# A minibinder against an Activator of Hsp90 ATPase homologue domain

The target is an Activator of Hsp90 ATPase homologue 1/2-like C-terminal domain-containing protein from Actinomycetota, possibly a single domain of it. The site lies mostly on β-strands, bordered by loops and a helix.

Target sequence: MTVGRSKDAGWMIGVSETVASPVATVWDFMLSQDGLATWLGGDVTLQPEKGAPYETADGTTGEVRGFREHDRVRLTWRPKDRAHESTIQFTVSAKGNKGDKTTLRFHQERLTGPEEREAQRVHWRGVLDTIVHKLGNRD

Starting binder, 91 residues: MSERRRRYLRLLRRFLRKLRRRIRRGSDKAEAFREFIKYLYDNFAGDEIMDYLIALIYRYYDDDDYPFSGIRLEDLYEIEEIFEAELRRRQ

Predicted complex (target, then binder):
């Protein structure tokens, strides 16, 4: 008996925001040491090859599942205190036609239920808000 | 269901009809998805319901080299069904 999963093949979330910066600026920040420390964890550098492992100073582990410059980074993701891994992704996309704005979005999938989904949505919203603040403080 | 949510569902249905036609003709389905996702990014950044829809679509992403290469007509019906159920759950 398959209980409740056929219409919910994994819980997923996304949060997004418009950033008043060009795509390249947002992308470079996301992969900078300060950016990585904010959304992924400290002392990490992501290799662009699918399958490349990573581990942060905080014990988060995973591997690269997609890496497209000025577009997206997609990772498996398991903080050290979590029982299961999930998949996370950020995307940057030029907004409008003037080259001065970016939609920045976090995405997560393979969550296990509505409580975890809401907790992760709150987490990524907080991360996203912090990033937007940091980008707004850069002249 | 609220009128705002009915509008979201109509938007999705319109794009799914377009995508079904492209799949039936053997046209480039990845480009159609990219156009739709770009449209959502341009018009609905920060909208929690549309962020959910984008996440749902990405479940069918498959391969970074050949995005959406394995998507089938029944997957489009599944996307619609899941999204409609989610809209009703949020009431």
């Amino acid at each position: 008996m398959t209980v409740g999963r056929s219409k919910d093949a994994g819980w997923m979330i996304g949060v997004s925001e418009t950033v008043a910066s060009p795509v390249a600026t947002v992308w470079d920040f996301m992969l900078s040491q300060d950016g990585l420390a904010t959304w992924l964890g400290g002392d990490v550098t992501l290799q662009p090859e699918k399958g490349a492992p990573y581990e942060t100073a905080d014990g988060t582990t995973g591997e690269v599942r997609g890496f497209r410059e000025h577009d997206r980074v997609r990772l498996t993701w398991r903080p050290k205190d979590r029982a299961h891994e999930s998949t996370i992704q950020f995307t940057v996309s030029a907004k409008g036609n003037k080259g001065d704005k970016t939609t920045l979005r976090f995405h997560q999938e393979r969550l296990t239920g509505p409580e975890e989904r809401e907790a992760q949505r709150v987490h990524w919203r907080g991360v996203l808000d912090t990033i937007v603040h940091k980008l707004g403080n850069r002249d | 269901m609220s009128e705002r949510r009915r509008r979201y569902l109509r938007l999705l249905r319109r794009f799914l009809r377009k995508l079904r036609r492209r799949i039936r003709r053997g046209s480039d389905k990845a480009e159609a998805f990219r156009e739709f996702i770009k449209y959502l990014y341009d018009n609905f950044a920060g909208d929690e319901i549309m962020d959910y829809l984008i996440a749902l679509i990405y479940r069918y992403y498959d391969d970074d080299d050949y995005p959406f290469s394995g998507i089938r007509l029944e997957d489009l019906y599944e996307i619609e069904e899941i999204f409609e159920a989610e809209l009703r759950r949020r009431q």

All structures and outcomes here come from computation, not experiment. Each round makes substitutions in the current lead, the best design so far. Residues belong to the binder unless labelled as the target's.

## Helix 3, its flanks and the target's strands

Round 1 tries G46->A and Y58->K, and the predicted interaction is greatly weakened. In the starting design, the backbone of loop residue G46 hydrogen-bonds to target S16, while Y58 in helix 3 rests against target Q89. The variant cannot be placed reliably. Alanine may constrain the loop, or lysine may replace the ring poorly, but the effects cannot be separated.

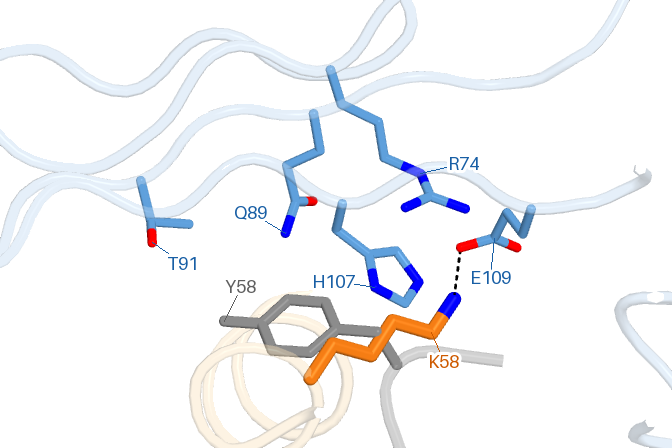
Y58->K near target Q89, T91 and H107, with the old side chain gray, the new one orange and target residues blue. Each close-up shows one of several predicted models, with close polar atoms joined by dashes; the text counts only contacts that most of the models share.

Round 2 combines E48->D, D51->W, D64->R and R89->V, which, according to the model, sharply decrease binding. D51 in helix 3 normally hydrogen-bonds to target S16 and forms a salt bridge with target R105, and loop residue D64 pairs with target R72. No dependable complex emerges, plausibly because both acids are gone.

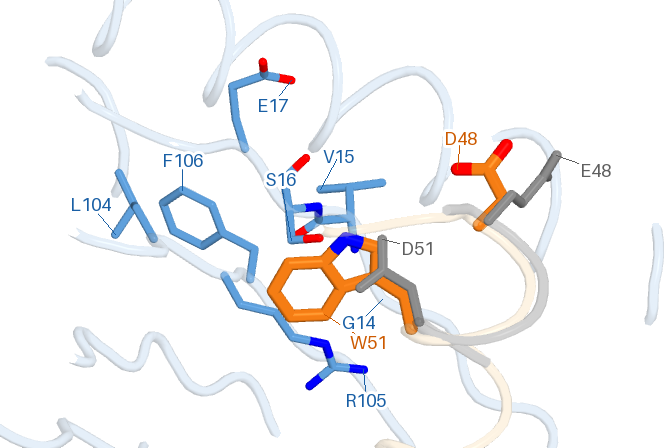
D51->W and E48->D, overlaid on the earlier pose, near target G14, V15, S16 and R105.

With K38->Y, E48->R, Y61->Q and R89->Q in round 3, the binder is expected to bind far worse. In the current lead, K38 in helix 2 hydrogen-bonds to the backbone of target A94, and loop residue Y61 to target R72. The variant's position is uncertain, so its contacts cannot identify the cause.

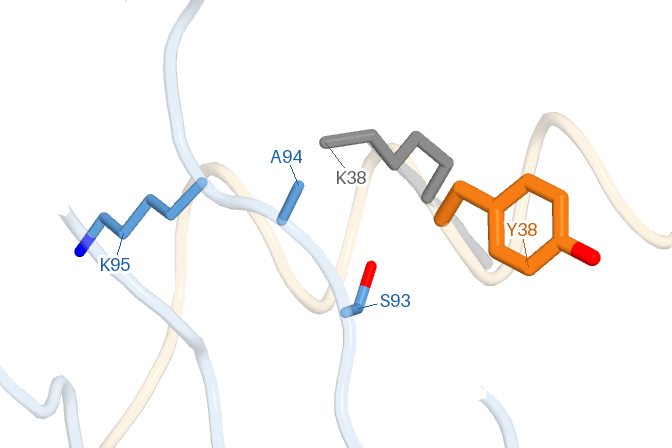
K38->Y, overlaid on the earlier pose, near target S93, A94 and K95.

Round 4 compares D51->Q, Y52->N, E78->R and R89->E with the current lead, and predicted binding is judged far worse. No clear binding mode is found. Y52 and E78 only graze the target beforehand, making the well-connected D51 the likelier source of the loss: glutamine is longer and uncharged.

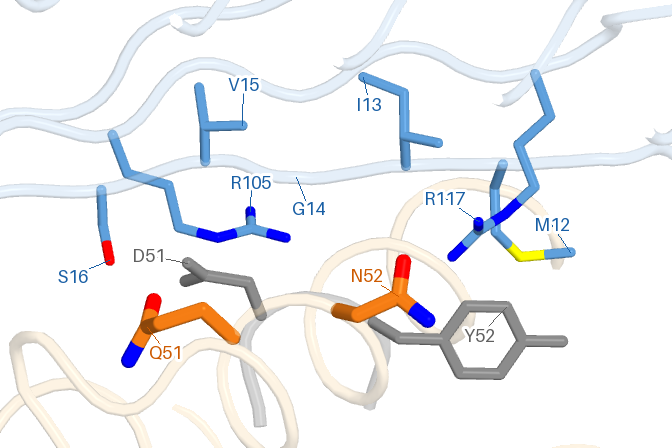
D51->Q and Y52->N, overlaid on the earlier pose, near target M12, S16, R105 and R117.

In round 5, with F44->L, D51->N, R59->Q and E81->L, the computed interaction is much weaker. The model settles on no placement. Asparagine keeps the size of D51 without its charge, and leucine cannot reproduce the salt bridge from E81 to target K7. R59's contacts with target A9 and M12 may also suffer.

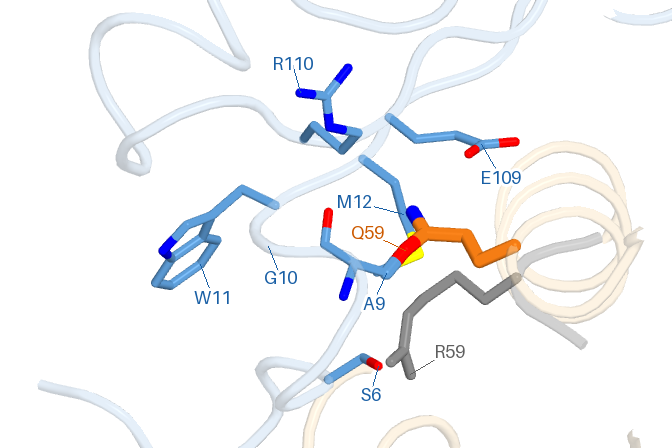
R59->Q near target S6, A9 and M12.

## The patch around target M12

Round 6 makes A55->D alone, which decreases modelled binding. A55 in helix 3 lies against target M12, and the variant has no trustworthy placement. A larger, charged group may be hard to accommodate in this close contact.

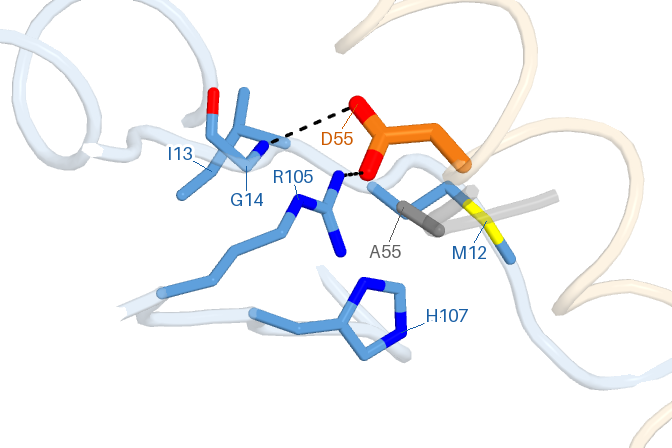
A55->D near target M12, I13, R105 and H107.

With L56->Q in round 7, the binder is expected to bind far better, and the variant becomes the current lead. Leucine at this helix 3 position presses on target M12, whereas glutamine hardly reaches it. Elsewhere, G46 gains a backbone-to-backbone hydrogen bond with target S16, D51 pairs with target R125, and Y61 meets target R74, although D64 loses its bridge to target R72. Easing one hydrophobic contact may let the wider interface settle better.

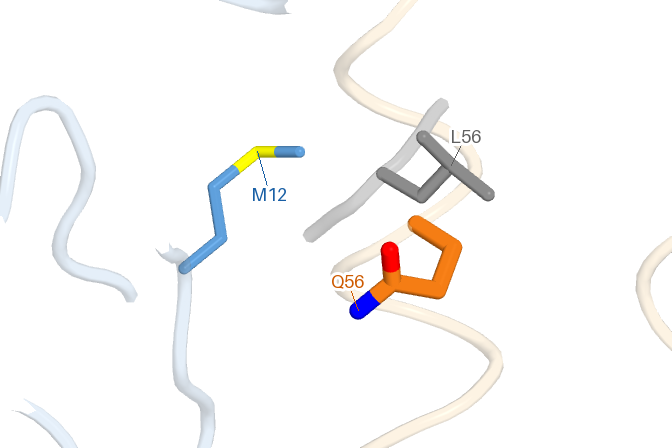
L56->Q beside target M12.

Round 8 sets A55->N against the current lead, and its predicted binding is far worse. Alanine touches target M12 and I13; asparagine keeps only the latter and adds a hydrogen bond to target R105. Meanwhile, the backbone-to-backbone bond between G46 and target S16 disappears, as does a salt bridge from E48 to target R121. Together with round 6, this suggests limited room at position 55.

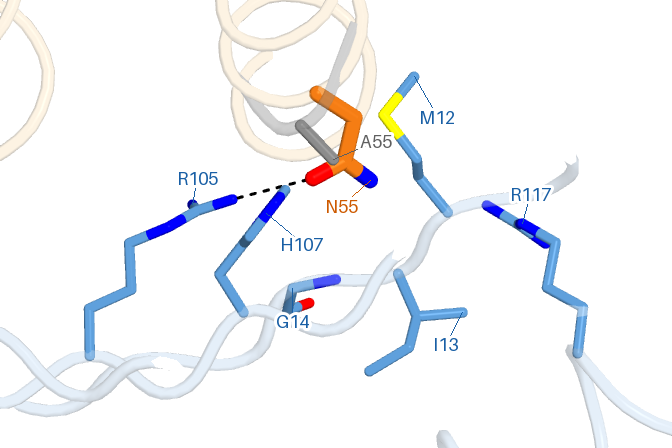
A55->N near target M12, I13 and R105.

## Helix 2 and the region around target S93

Round 9 introduces Y41->F, D42->H, Y52->P and binder R72->H, and the predicted interaction is greatly weakened. Beforehand, Y41 in helix 2 lies across target S93, T103 and R105, and Y52 touches target R117. The variant cannot be positioned with confidence. Proline may disrupt helix 3, though it is not tested alone.

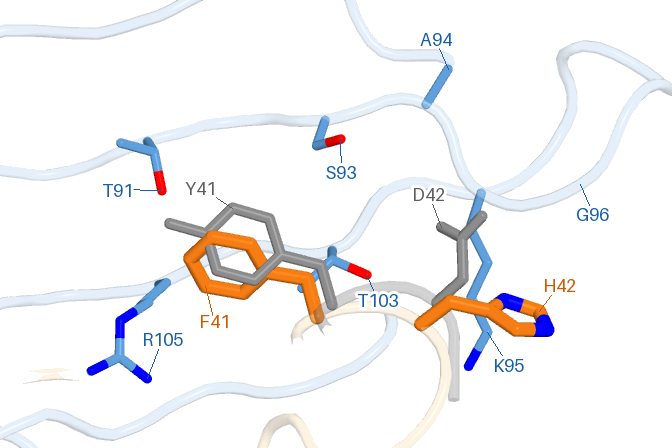
Y41->F and D42->H, overlaid on the earlier pose, near target S93, K95, T103 and R105.

In round 10, Y41->M and D42->N increase binding according to the model, and both are carried forward. Methionine retains contact with target T103 and R105 and exchanges target S93 for T91. Where D42 only brushes the surface, N42 hydrogen-bonds to target S93, T103 and the backbone of target A94. K38 also trades its bond to target A94 for a salt bridge with target D71. An amide can both donate and accept hydrogen bonds, which may suit this polar patch, but the credit belongs to the pair.

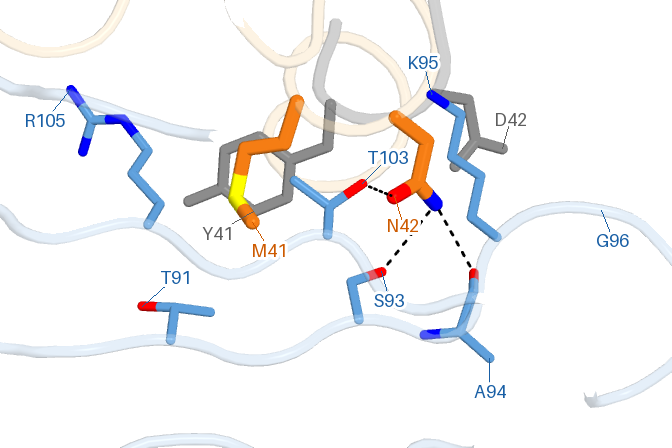
Y41->M and D42->N near target T91, S93, A94, T103 and R105.

With K38->Y alone in round 11, the binder is expected to bind far worse. Lysine pairs with target D71 and leans on target S93, but tyrosine finds no lasting partner, and M41 and N42 lose some packing too. A flexible positive side chain seems to help anchor helix 2.

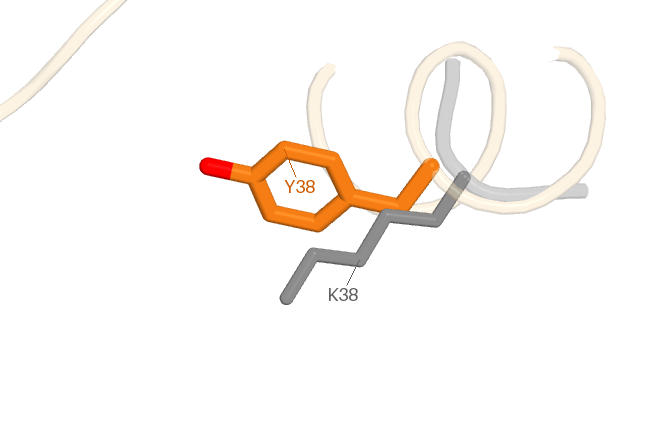
K38->Y, with the old binder overlaid on the new pose and no target residue close enough to draw.

## The target's arginines and the strands between them

Round 12 compares A45->Q, Y58->I, D64->F and binder R72->K with the current lead, and computed binding is judged far worse. In the current lead, D64 bridges target R65 and R74, while Y58 hydrogen-bonds to target Q89. Neither hydrophobic replacement can make those bonds, which may be why no reliable complex is found.

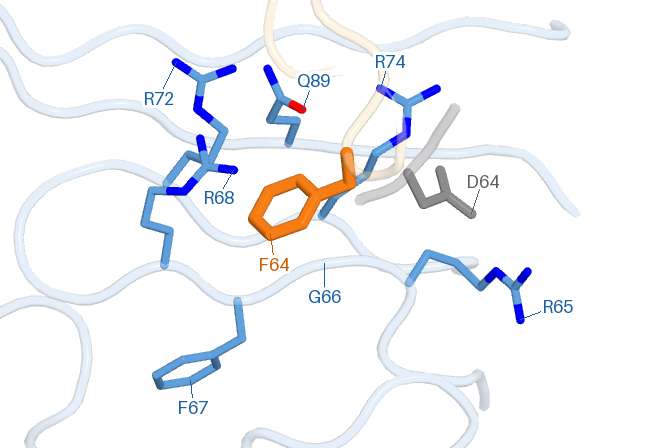
D64->F near target R65, R72 and R74.

In round 13, with E3->R, F33->M, Y52->D and A55->S, the predicted interaction is strengthened, and all four enter the current lead. In helix 3, Y52's hydrogen bond to target R117 gives way to salt bridges from D52 to target R117 and R121. S55 still touches target M12 and adds hydrogen bonds to target R105 and H107 and the backbone of target I13 and G14. Serine may be small enough to fit where aspartate and asparagine fare poorly. Positions 3 and 33, in helices 1 and 2, make no persistent target contact before or after. The visible chemistry points to positions 52 and 55, but neither is isolated.

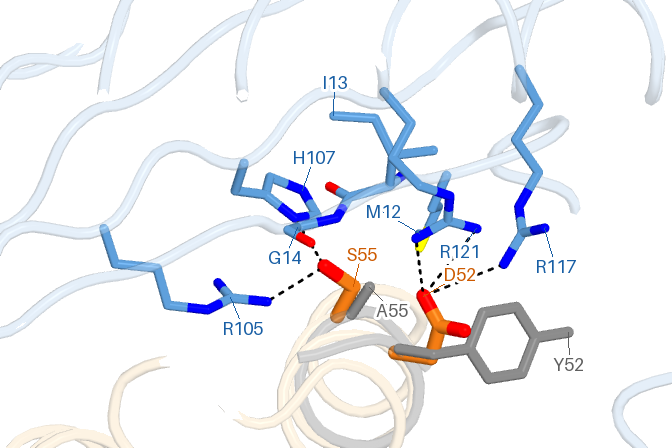
A55->S and Y52->D near target M12, R105, H107, R117 and R121.

Round 14 makes R34->K, which leaves modelled binding about the same, so arginine stays. At this helix 2 position, both residues form a salt bridge with target D71. Lysine gives up packing against target R68 and D71 but also avoids the nearby positive charge of target R68, and these effects may cancel.

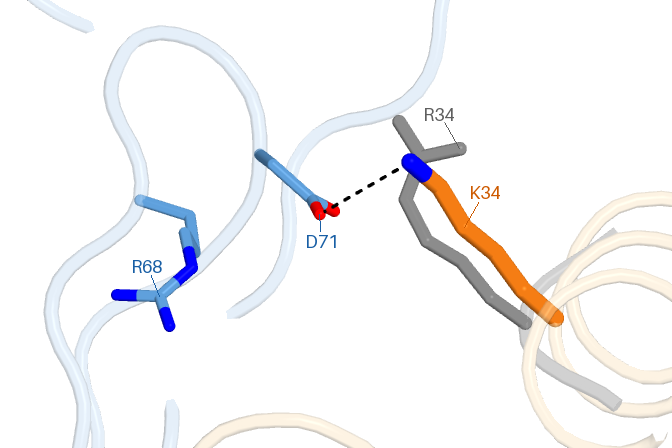
R34->K near target R68 and D71.

With R59->F and Y61->E in round 15, the binder is expected to bind far worse. F59 keeps the contact with target S6 and adds target M12. E61 exchanges tyrosine's hydrogen bond and packing at target R74 for salt bridges to target R68 and R72, while R34 loses its hold on target R68 and D71. The new charge pairs apparently fail to repay what is lost.

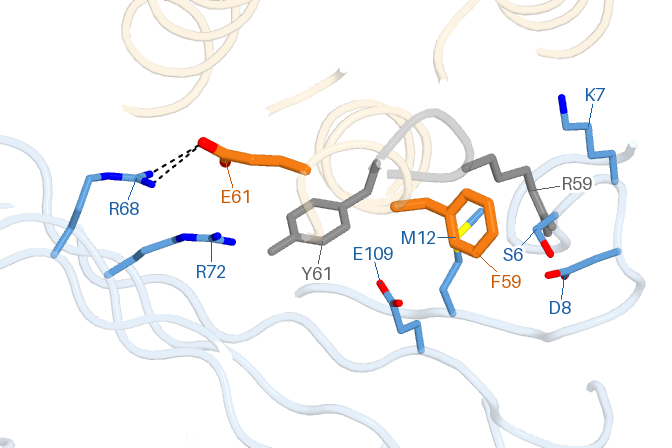
R59->F and Y61->E near target S6, M12, R68 and R72.

## Helices 2 and 3 across the sheet

Round 16 sets M41->E, N42->D, I54->M and E86->D against the current lead, and predicted binding is far worse. E41 forms a salt bridge with target R105, but D42 replaces asparagine's network with a bond to the backbone of target G96. Position 54 still touches target R105, and position 86 stays out of contact. The binder shifts on the target, perhaps because the amide at position 42 helps hold it in place.

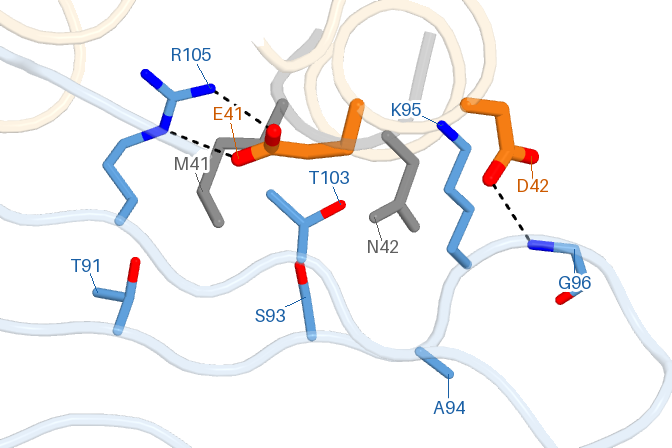
N42->D and M41->E near target S93, G96, T103 and R105.

In round 17, with K38->S, N42->D, Y58->E and R59->H, the computed interaction is much weaker. E58 gains a salt bridge to target R105, and H59 hydrogen-bonds to target K7 and D8. However, positions 34 and 38 both lose target D71, and D42 lacks the bonds to target S93, A94 and T103. Losses along helix 2 plausibly outweigh the additions on helix 3.

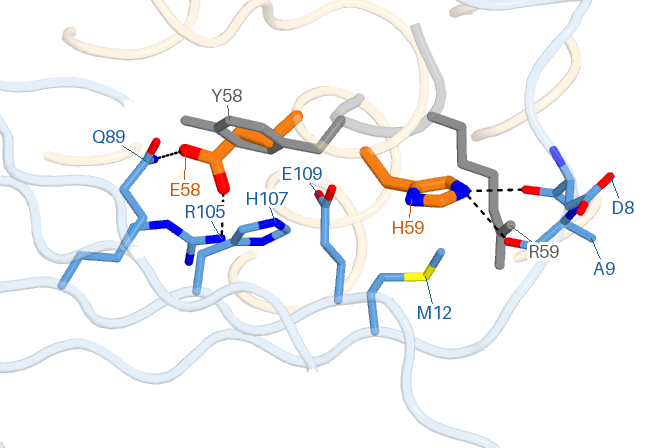
Y58->E and R59->H near target D8, M12, Q89, R105 and H107.

Round 18 combines K38->Q, N42->Q, D51->V and R59->W, which sharply decrease binding according to the model. No convincing arrangement is found. The substitutions remove the charges that pair K38 with target D71 and D51 with target R105, so both helices may be loosened at once.

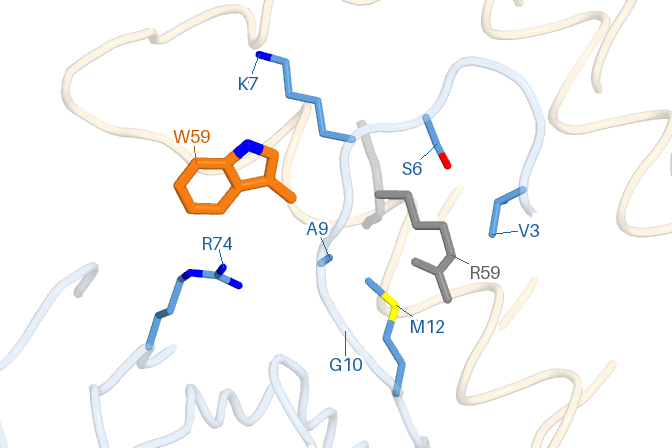
R59->W, overlaid on the earlier pose, near target S6, K7 and M12.

## The whole interface

The best design is the one from round 13, predicted to bind far better than the start. It carries E3->R, F33->M, Y41->M, D42->N, Y52->D, A55->S and L56->Q.

Final sequence: MSRRRRRYLRLLRRFLRKLRRRIRRGSDKAEAMREFIKYLMNNFAGDEIMDDLISQIYRYYDDDDYPFSGIRLEDLYEIEEIFEAELRRRQ

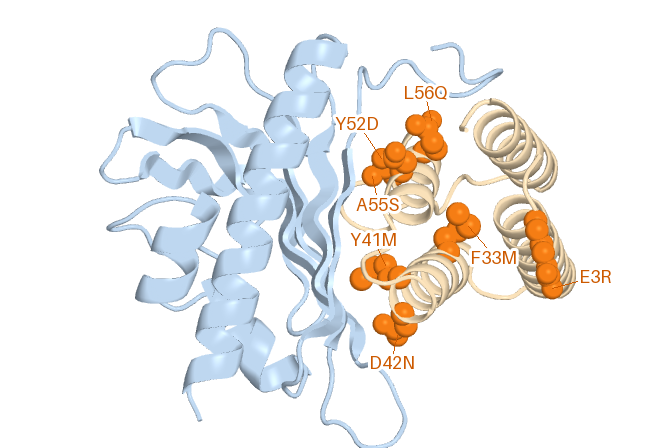
The final complex, with the target pale blue, the binder pale orange and side chains that differ from the start as orange spheres.

The predictions favor acids placed precisely against this arginine-rich surface: D51 at target R105, D52 at target R117 and R121, and D64 at target R65 and R74. Every variant replacing D51 fares far worse, though always alongside other substitutions. Near target M12, they favor a small residue at position 55, with serine adding hydrogen bonds, and glutamine over leucine at 56. The best design also keeps G46 against target S16, Y58 against target Q89 and H107, and Y61 against target R74.

On helix 2, the predictions favor positive side chains facing target D71: lysine at 38, and either arginine or lysine at 34. They also favor flexible, hydrophobic M41 paired with the neutral amide N42.

The clearest things to avoid are aspartate or asparagine at 55 and tyrosine at 38, each tested alone. Adding acids indiscriminately is also disfavored: glutamates at 41, 58 and 61 all find target arginines, yet each belongs to a variant that loses helix 2 contacts and is predicted to bind far worse.